Mutating a minibinder against lipoprotein HlpB

The target is HlpB, a lipoprotein from Pasteurellaceae. Its binding site is largely helical and mixes hydrophobic side chains with polar and charged ones.

Target sequence, which may be a single domain: MKTLIKLGGILLLTLTALTACSDPAADLKKLQNWDKENVATQQQIQNELQQSLATLKDPKDLQPILDNYKTKVQDLVKSLDQVEIKSNEIKPLKEKSKQVFLAATEVTVDSLNTLIVSRSEESVQALKEKTQALEKSVGELSKLQSDLEQKYGEKTDAAKPAAPAQAPQADAAPAQTNPAEAEAPQAEQAPAPAVDAK

Starting binder, 86 residues: SIPEEVKEFLLRELSKDYEEIIFEIALRLVFLLFASPEAFVEVAKEFKDTKVKKRFLKKLRERAKVGGKSFAEDALEIIELVENSN

Predicted structure:
Amino acid sequence: MKTLIKLGGILLLTLTALTACSDPAADLKKLQNWDKENVATQQQIQNELQQSLATLKDPKDLQPILDNYKTKVQDLVKSLDQVEIKSNEIKPLKEKSKQVFLAATEVTVDSLNTLIVSRSEESVQALKEKTQALEKSVGELSKLQSDLEQKYGEKTDAAKPAAPAQAPQADAAPAQTNPAEAEAPQAEQAPAPAVDAK
Amino acid sequence: SIPEEVKEFLLRELSKDYEEIIFEIALRLVFLLFASPEAFVEVAKEFKDTKVKKRFLKKLRERAKVGGKSFAEDALEIIELVENSN
Repeated sequence: MKTLIKLGGILLLTLTALTACSDPAADLKKLQNWDKENVATQQQIQNELQQSLATLKDPKDLQPILDNYKTKVQDLVKSLDQVEIKSNEIKPLKEKSKQVFLAATEVTVDSLNTLIVSRSEESVQALKEKTQALEKSVGELSKLQSDLEQKYGEKTDAAKPAAPAQAPQADAAPAQTNPAEAEAPQAEQAPAPAVDAK
Repeated sequence: SIPEEVKEFLLRELSKDYEEIIFEIALRLVFLLFASPEAFVEVAKEFKDTKVKKRFLKKLRERAKVGGKSFAEDALEIIELVENSN
């Protein structure tokens, strides 16, 4: 009886210690590093969309352009999803970032369809609702990011991930180098022009 | 700098006398496609219609008020410098 109780207590403490070994500051840094490493890819995705639109002559040719854009963003989101985050406090930052990337892409795609191809009262109203939801999600992401950086990431470079104030991680340009996206929750946090040439 | 055909498309769409909601859609495309203050300066300079230019600048000011370093705020500073240099 005595021996079983001690073994159970030791096992419980060992499990607790393993669980407590997650490091939120290290996990936050992983997400910040992903963001830095993918600035050029985000800019490339945006530049390809812009170049394709510049040569667009027939509205019927918009759909292949949008499909390619969506695929490129989904690949970017997949690479973010592969960043292993163990800390329960940091996981929501990763998941919200993925949600904002996808929502911003949807608003971009629907906006281009509405302006270039055709619009209806229903499509305009649906787009308004998606845009409002995106703005709310961007504000939530910005606040979550700020809170976690204050708590775990006492950073000299905290300006970086502020990208989320827009649709996808528009990291900002660098001299503004990190135009944090205005933190403005309503600013389209478009981190996608991630141009940074470092 | 933005591709000329894309700039012409955005200028045409932003110059239409749209209902407020359609104008917001067009303006948001500028934000989503061109996350740089220089692009907004380029668009603002190209407006021929004073009413459209004022409407565009008003929306930029609204976005700049939401705080932080925003490219809307930076674009307005550049535009003001250009306008005051004349």

All structures and outcomes here are computed rather than measured, with each effect judged by comparing predicted interfaces. Every mutation is made in the binder, and each mutant is built from and compared with the parent, the best design so far.

Problem 1. Binder Ala35 lies in a loop, with no steady target contact. What does A35Q do?

Solution. The mutant ranks worse and is dropped. The model cannot place it confidently on the target, so contacts offer no explanation.

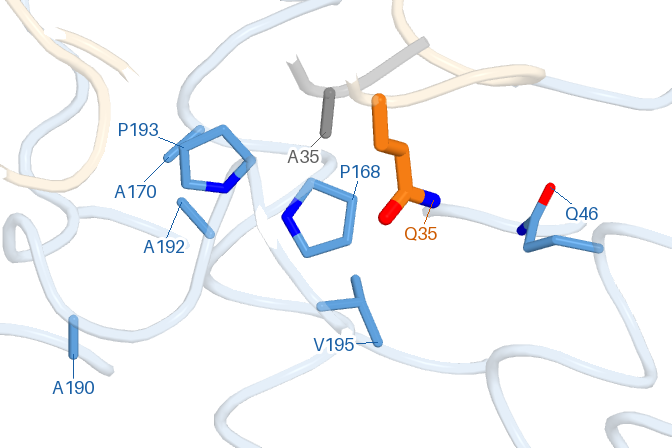
A35Q with target Gln46 and Pro168; close-ups show the old side chain gray, the new one orange and target residues blue. The close-ups each come from a single predicted structure, whose polar contacts are dashed; the description keeps to bonds found in a majority of the models.

Problem 2. In binder helix 2, Arg28 rests against target Thr131 and forms a salt bridge with Glu135. How does R28Y fare?

Solution. It ranks better and becomes the parent. Tyr28 lies against target Val107, Thr131 and Glu135, and in the shifted pose binder Arg63 pairs with Glu135. The ring probably adds hydrophobic packing while another arginine takes over the salt bridge.

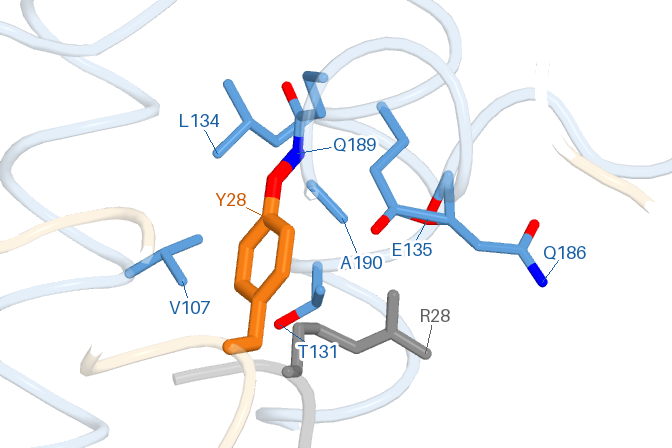
R28Y with target Val107, Thr131 and Glu135.

Problem 3. Glu5, in binder helix 1, touches target Ala54. What follows from shortening it with E5D?

Solution. The ranking is about the same, and the parent stays. Asp5 still meets target Ala54, though in a different pose, so that contact seems not to need the longer acid.

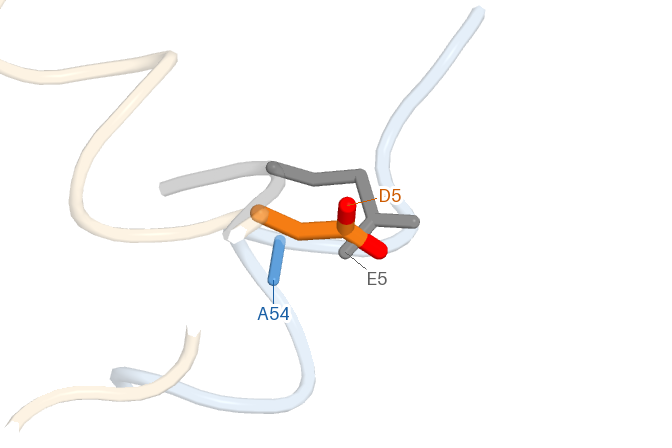
E5D with target Ala54.

Problem 4. Ala26, in binder helix 2, sits against target Leu115. How does the much bulkier A26W compare?

Solution. It roughly ties and is not kept. Trp26 still touches only target Leu115. As the pose shifts, binder Phe9 trades target Ile116 for Leu53 and Ala54, while binder Glu5 and Ile21 lose contacts. Gains and losses may cancel.

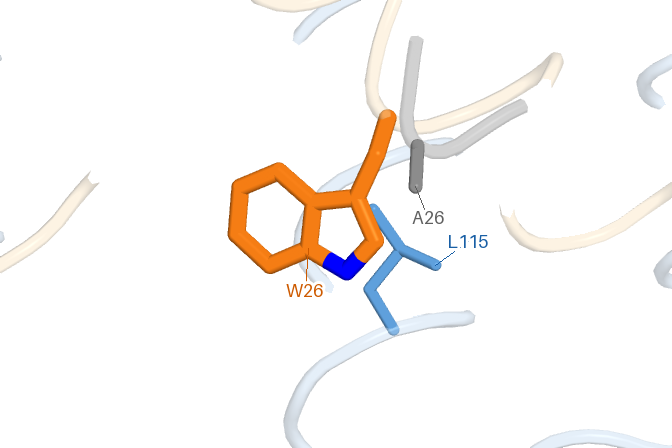
A26W with target Leu115.

Problem 5. Glu13 in binder helix 1 grazes target Leu115, and binder Ala35 now touches target Lys6. What do E13D and A35N do together?

Solution. The calculation strongly disfavors the pair, and the parent stays. No reliable pose emerges, and the two effects cannot be separated here.

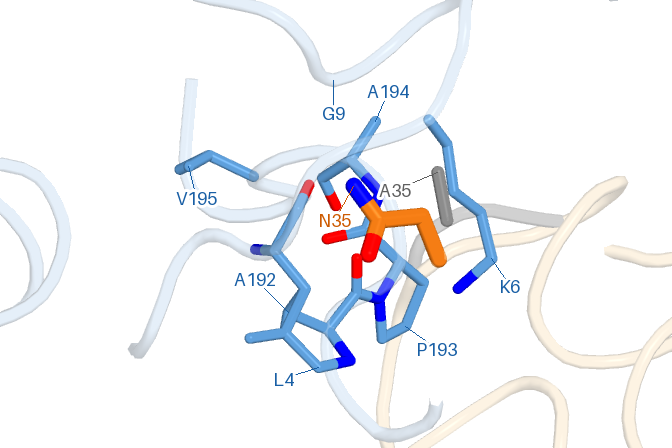
A35N with target Leu4, Lys6 and Gly9.

Problem 6. Ser70, in binder helix 5, touches target Lys2. What does adding a negative charge with S70E do?

Solution. The mutant ranks about level and is set aside. Glu70 finds no lasting partner in the shifted pose, which suggests the old contact matters little.

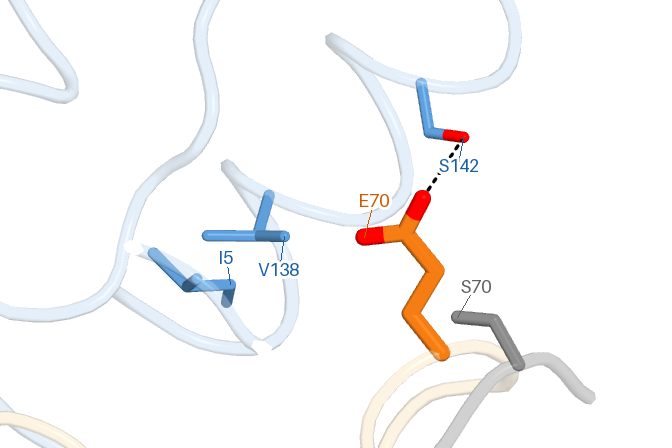
S70E with target Ile5, Val138 and Ser142.

Problem 7. In binder helix 2, Ile21 lies against target Val124 and Lys128, and binder Phe34 against target Gln50. How do I21E and F34L fare together?

Solution. By the model, this mutant is far more likely to bind, and it becomes the parent. Glu21 keeps both contacts and adds a salt bridge to target Lys128, while Leu34 only brushes Gln50. Binder Glu5 gains a hydrogen bond to target Gln51, and binder Phe9 reaches target Leu53. Placing an acid beside the lysine plausibly helps, but neither mutation is tested alone.

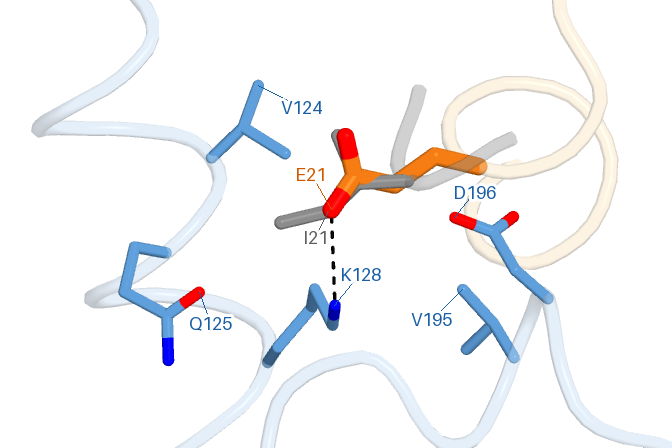
I21E with target Val124, Gln125 and Lys128.

Problem 8. In this parent, neither Ser70 nor Leu81 of binder helix 5 touches the target steadily. What happens with S70E plus L81K?

Solution. The pair outperforms the parent in silico and is carried forward. Glu70 skims target Ser142, and Lys81 has no steady contact, which explains little. S70E alone is neutral in an earlier parent, so L81K, the combination or the changed background could be responsible.

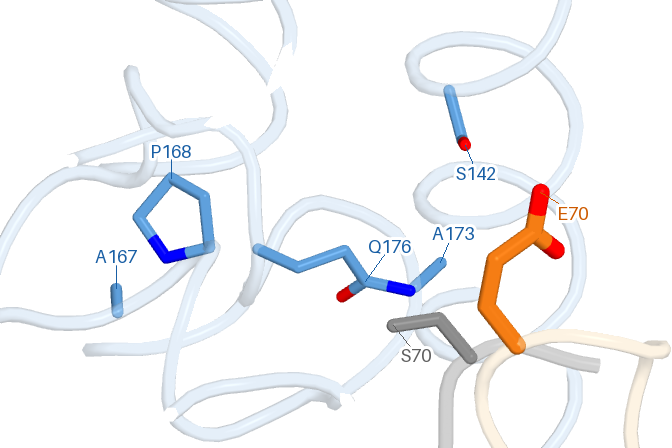
S70E with target Ser142.

Problem 9. In helix 2, binder Ile22 touches target Arg119 and Val124, and binder Tyr28 touches target Val107, Thr131 and Glu135. What is the effect of I22Y with Y28R?

Solution. The mutant ranks worse and is discarded. Tyr22 adds contacts with target Thr114 and Leu115, but Arg28 keeps only Thr131, and binder Arg63 loses its salt bridge to target Glu135. Undoing the favored R28Y is a likely cost, although I22Y may contribute.

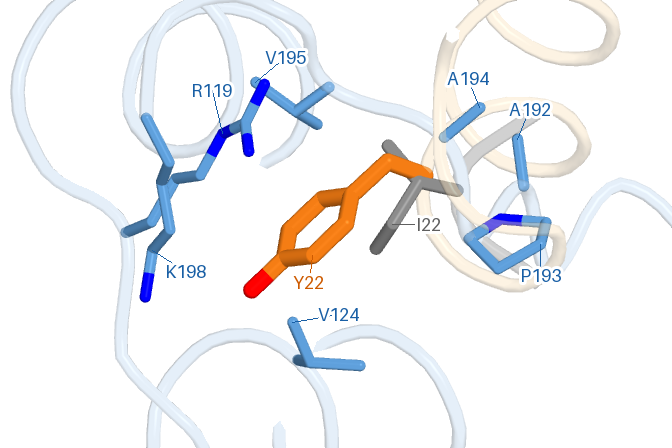
I22Y with target Arg119 and Val124.

Problem 10. Phe71, in binder helix 5, has no steady target contact. How does adding a hydroxyl with F71Y affect the ranking?

Solution. The calculation disfavors it, so Phe71 stays. Tyr71 reaches target Gln169, and binder Leu29 gains contact with target Leu115. These added contacts do not account for the decline.

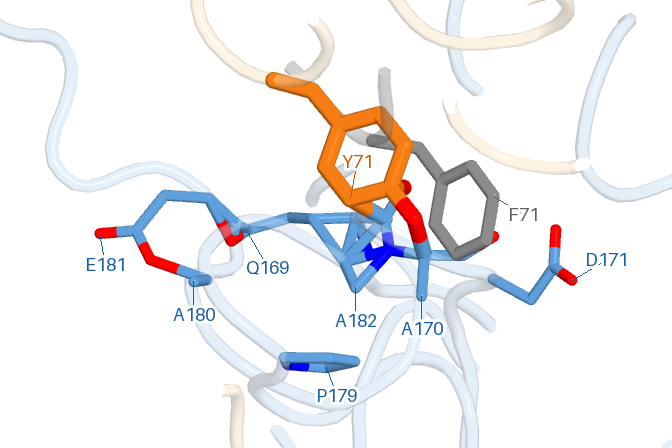
F71Y with target Gln169, Ala170 and Asp171.

Problem 11. Binder Phe9 in helix 1 covers target Leu53 and Ala54. Binder Leu32 in helix 2 touches target Val107 and makes a backbone hydrogen bond with Gln46. What do F9M and L32Y do?

Solution. Together they rank far worse, and neither is kept. The binder adopts a different pose, with Met9 on target Ile116 and Tyr32 keeping the hydrogen bond but losing Val107. The original side chains probably fit these hydrophobic spots better, though either mutation could dominate.

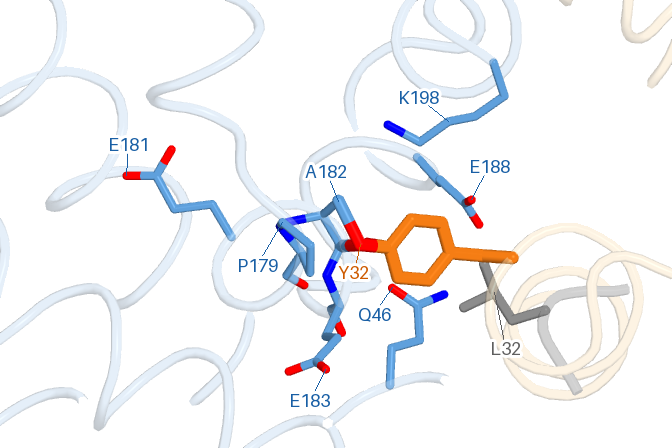
L32Y with target Gln46.

Problem 12. Glu38, in binder helix 3, makes no lasting target contact. How does E38Y fare?

Solution. It underperforms in silico and is dropped. The pose shifts, but Tyr38 also lacks a steady partner, leaving the cause unclear.

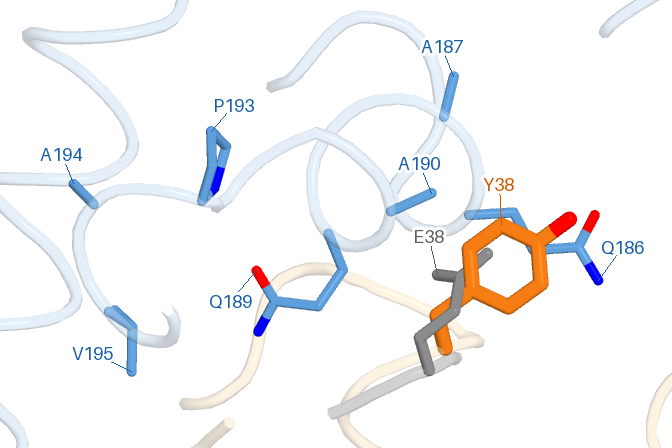
E38Y with target Gln186, Ala187 and Gln189.

Problem 13. In helix 2, binder Glu21 touches target Val124 and pairs with Lys128, while binder Ile22 touches target Arg119 and Val124. What if E21Q and I22D move the charge along by one position?

Solution. The model finds this mutant far less likely to bind, and the parent stays. Asp22 forms a salt bridge with target Arg119 but leaves Val124, and Gln21 loses target Lys128. Binder Glu5 also lets go of target Gln51 and Ala54. The new bridge apparently cannot make up for the lost pairing and packing.

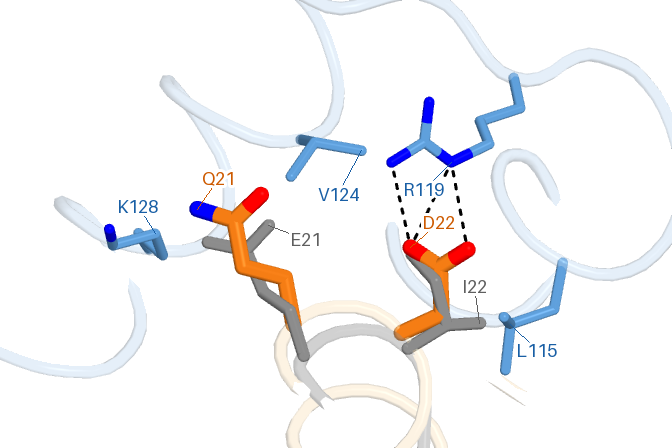
E21Q and I22D with target Arg119, Val124 and Lys128.

Problem 14. Binder Glu5 touches target Gln51 and Ala54, hydrogen bonding to the former. Glu19, in a binder loop, has no steady contact. What comes of E5D with E19D?

Solution. The calculation favors the pair, which becomes the parent. Asp5 touches only target Ala54, Asp19 has no steady partner, and binder Tyr28 loses target Val107, so contacts do not explain the gain. Because E5D alone is neutral in a different parent, E19D may matter, but it is never isolated.

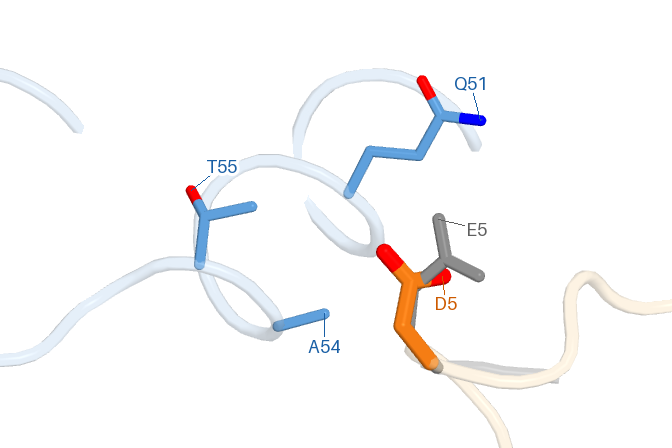
E5D with target Gln51, Ala54 and Thr55.

Problem 15. Glu13, in binder helix 1, still just grazes target Leu115. What does E13D do alone?

Solution. It ranks far worse and is not kept. Asp13 also grazes Leu115, but the pose shifts. Binder Tyr28 regains target Val107, while binder Gly68 loses a backbone hydrogen bond with target Glu135 and binder Glu70 leaves target Val138. Aspartate suits helices less well than glutamate and may disturb helix 1 at this position. The same mutation might explain the result of E13D with A35N.

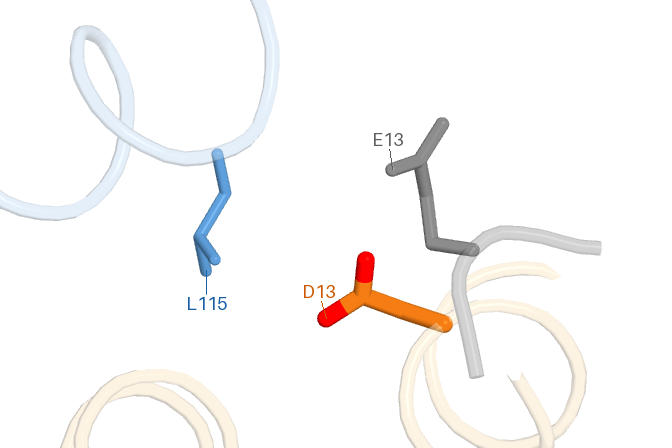
E13D with target Leu115.

The best design is the mutant from Problem 14, carrying E5D, E19D, I21E, R28Y, F34L, S70E and L81K. It ranks far better than the start, and its interface is predicted with confidence.

Final sequence: SIPEDVKEFLLRELSKDYDEEIFEIALYLVFLLLASPEAFVEVAKEFKDTKVKKRFLKKLRERAKVGGKEFAEDALEIIEKVENSN

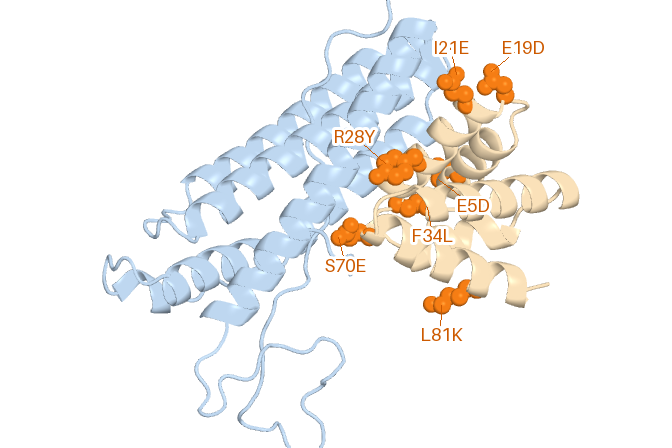
The final complex, with the target pale blue, the binder pale orange and side chains that differ from the start as orange spheres.

Against this target, the predictions favor an interface carried by a mostly hydrophobic face of binder helix 2. Binder Ile25, Ala26 and Leu29 cover the patch around target Ser111, Leu112 and Leu115. Binder Leu32 and Leu33 meet target Val107, Leu49 and Leu53, with backbone hydrogen bonds to Gln46 and Gln50. From helix 1, binder Phe9 lays an aromatic ring on target Leu53 and Ala54.

Around this core, the favored designs have tyrosine at binder position 28, an acid at 21 facing target Lys128, a hydrophobic side chain at 22 and either acid at 5. Binder Arg63 and the Gly68 backbone engage target Glu135, while binder Glu70 hydrogen bonds to target Ser142.

The predictions argue against Asp13 in the binder most clearly, and also against Gln35, Tyr38 and Tyr71, so positions with little target contact are not automatically free to change. They also disfavor moving the acid from 21 to 22 and combining Met9 with Tyr32, and they give no reward for tryptophan at 26.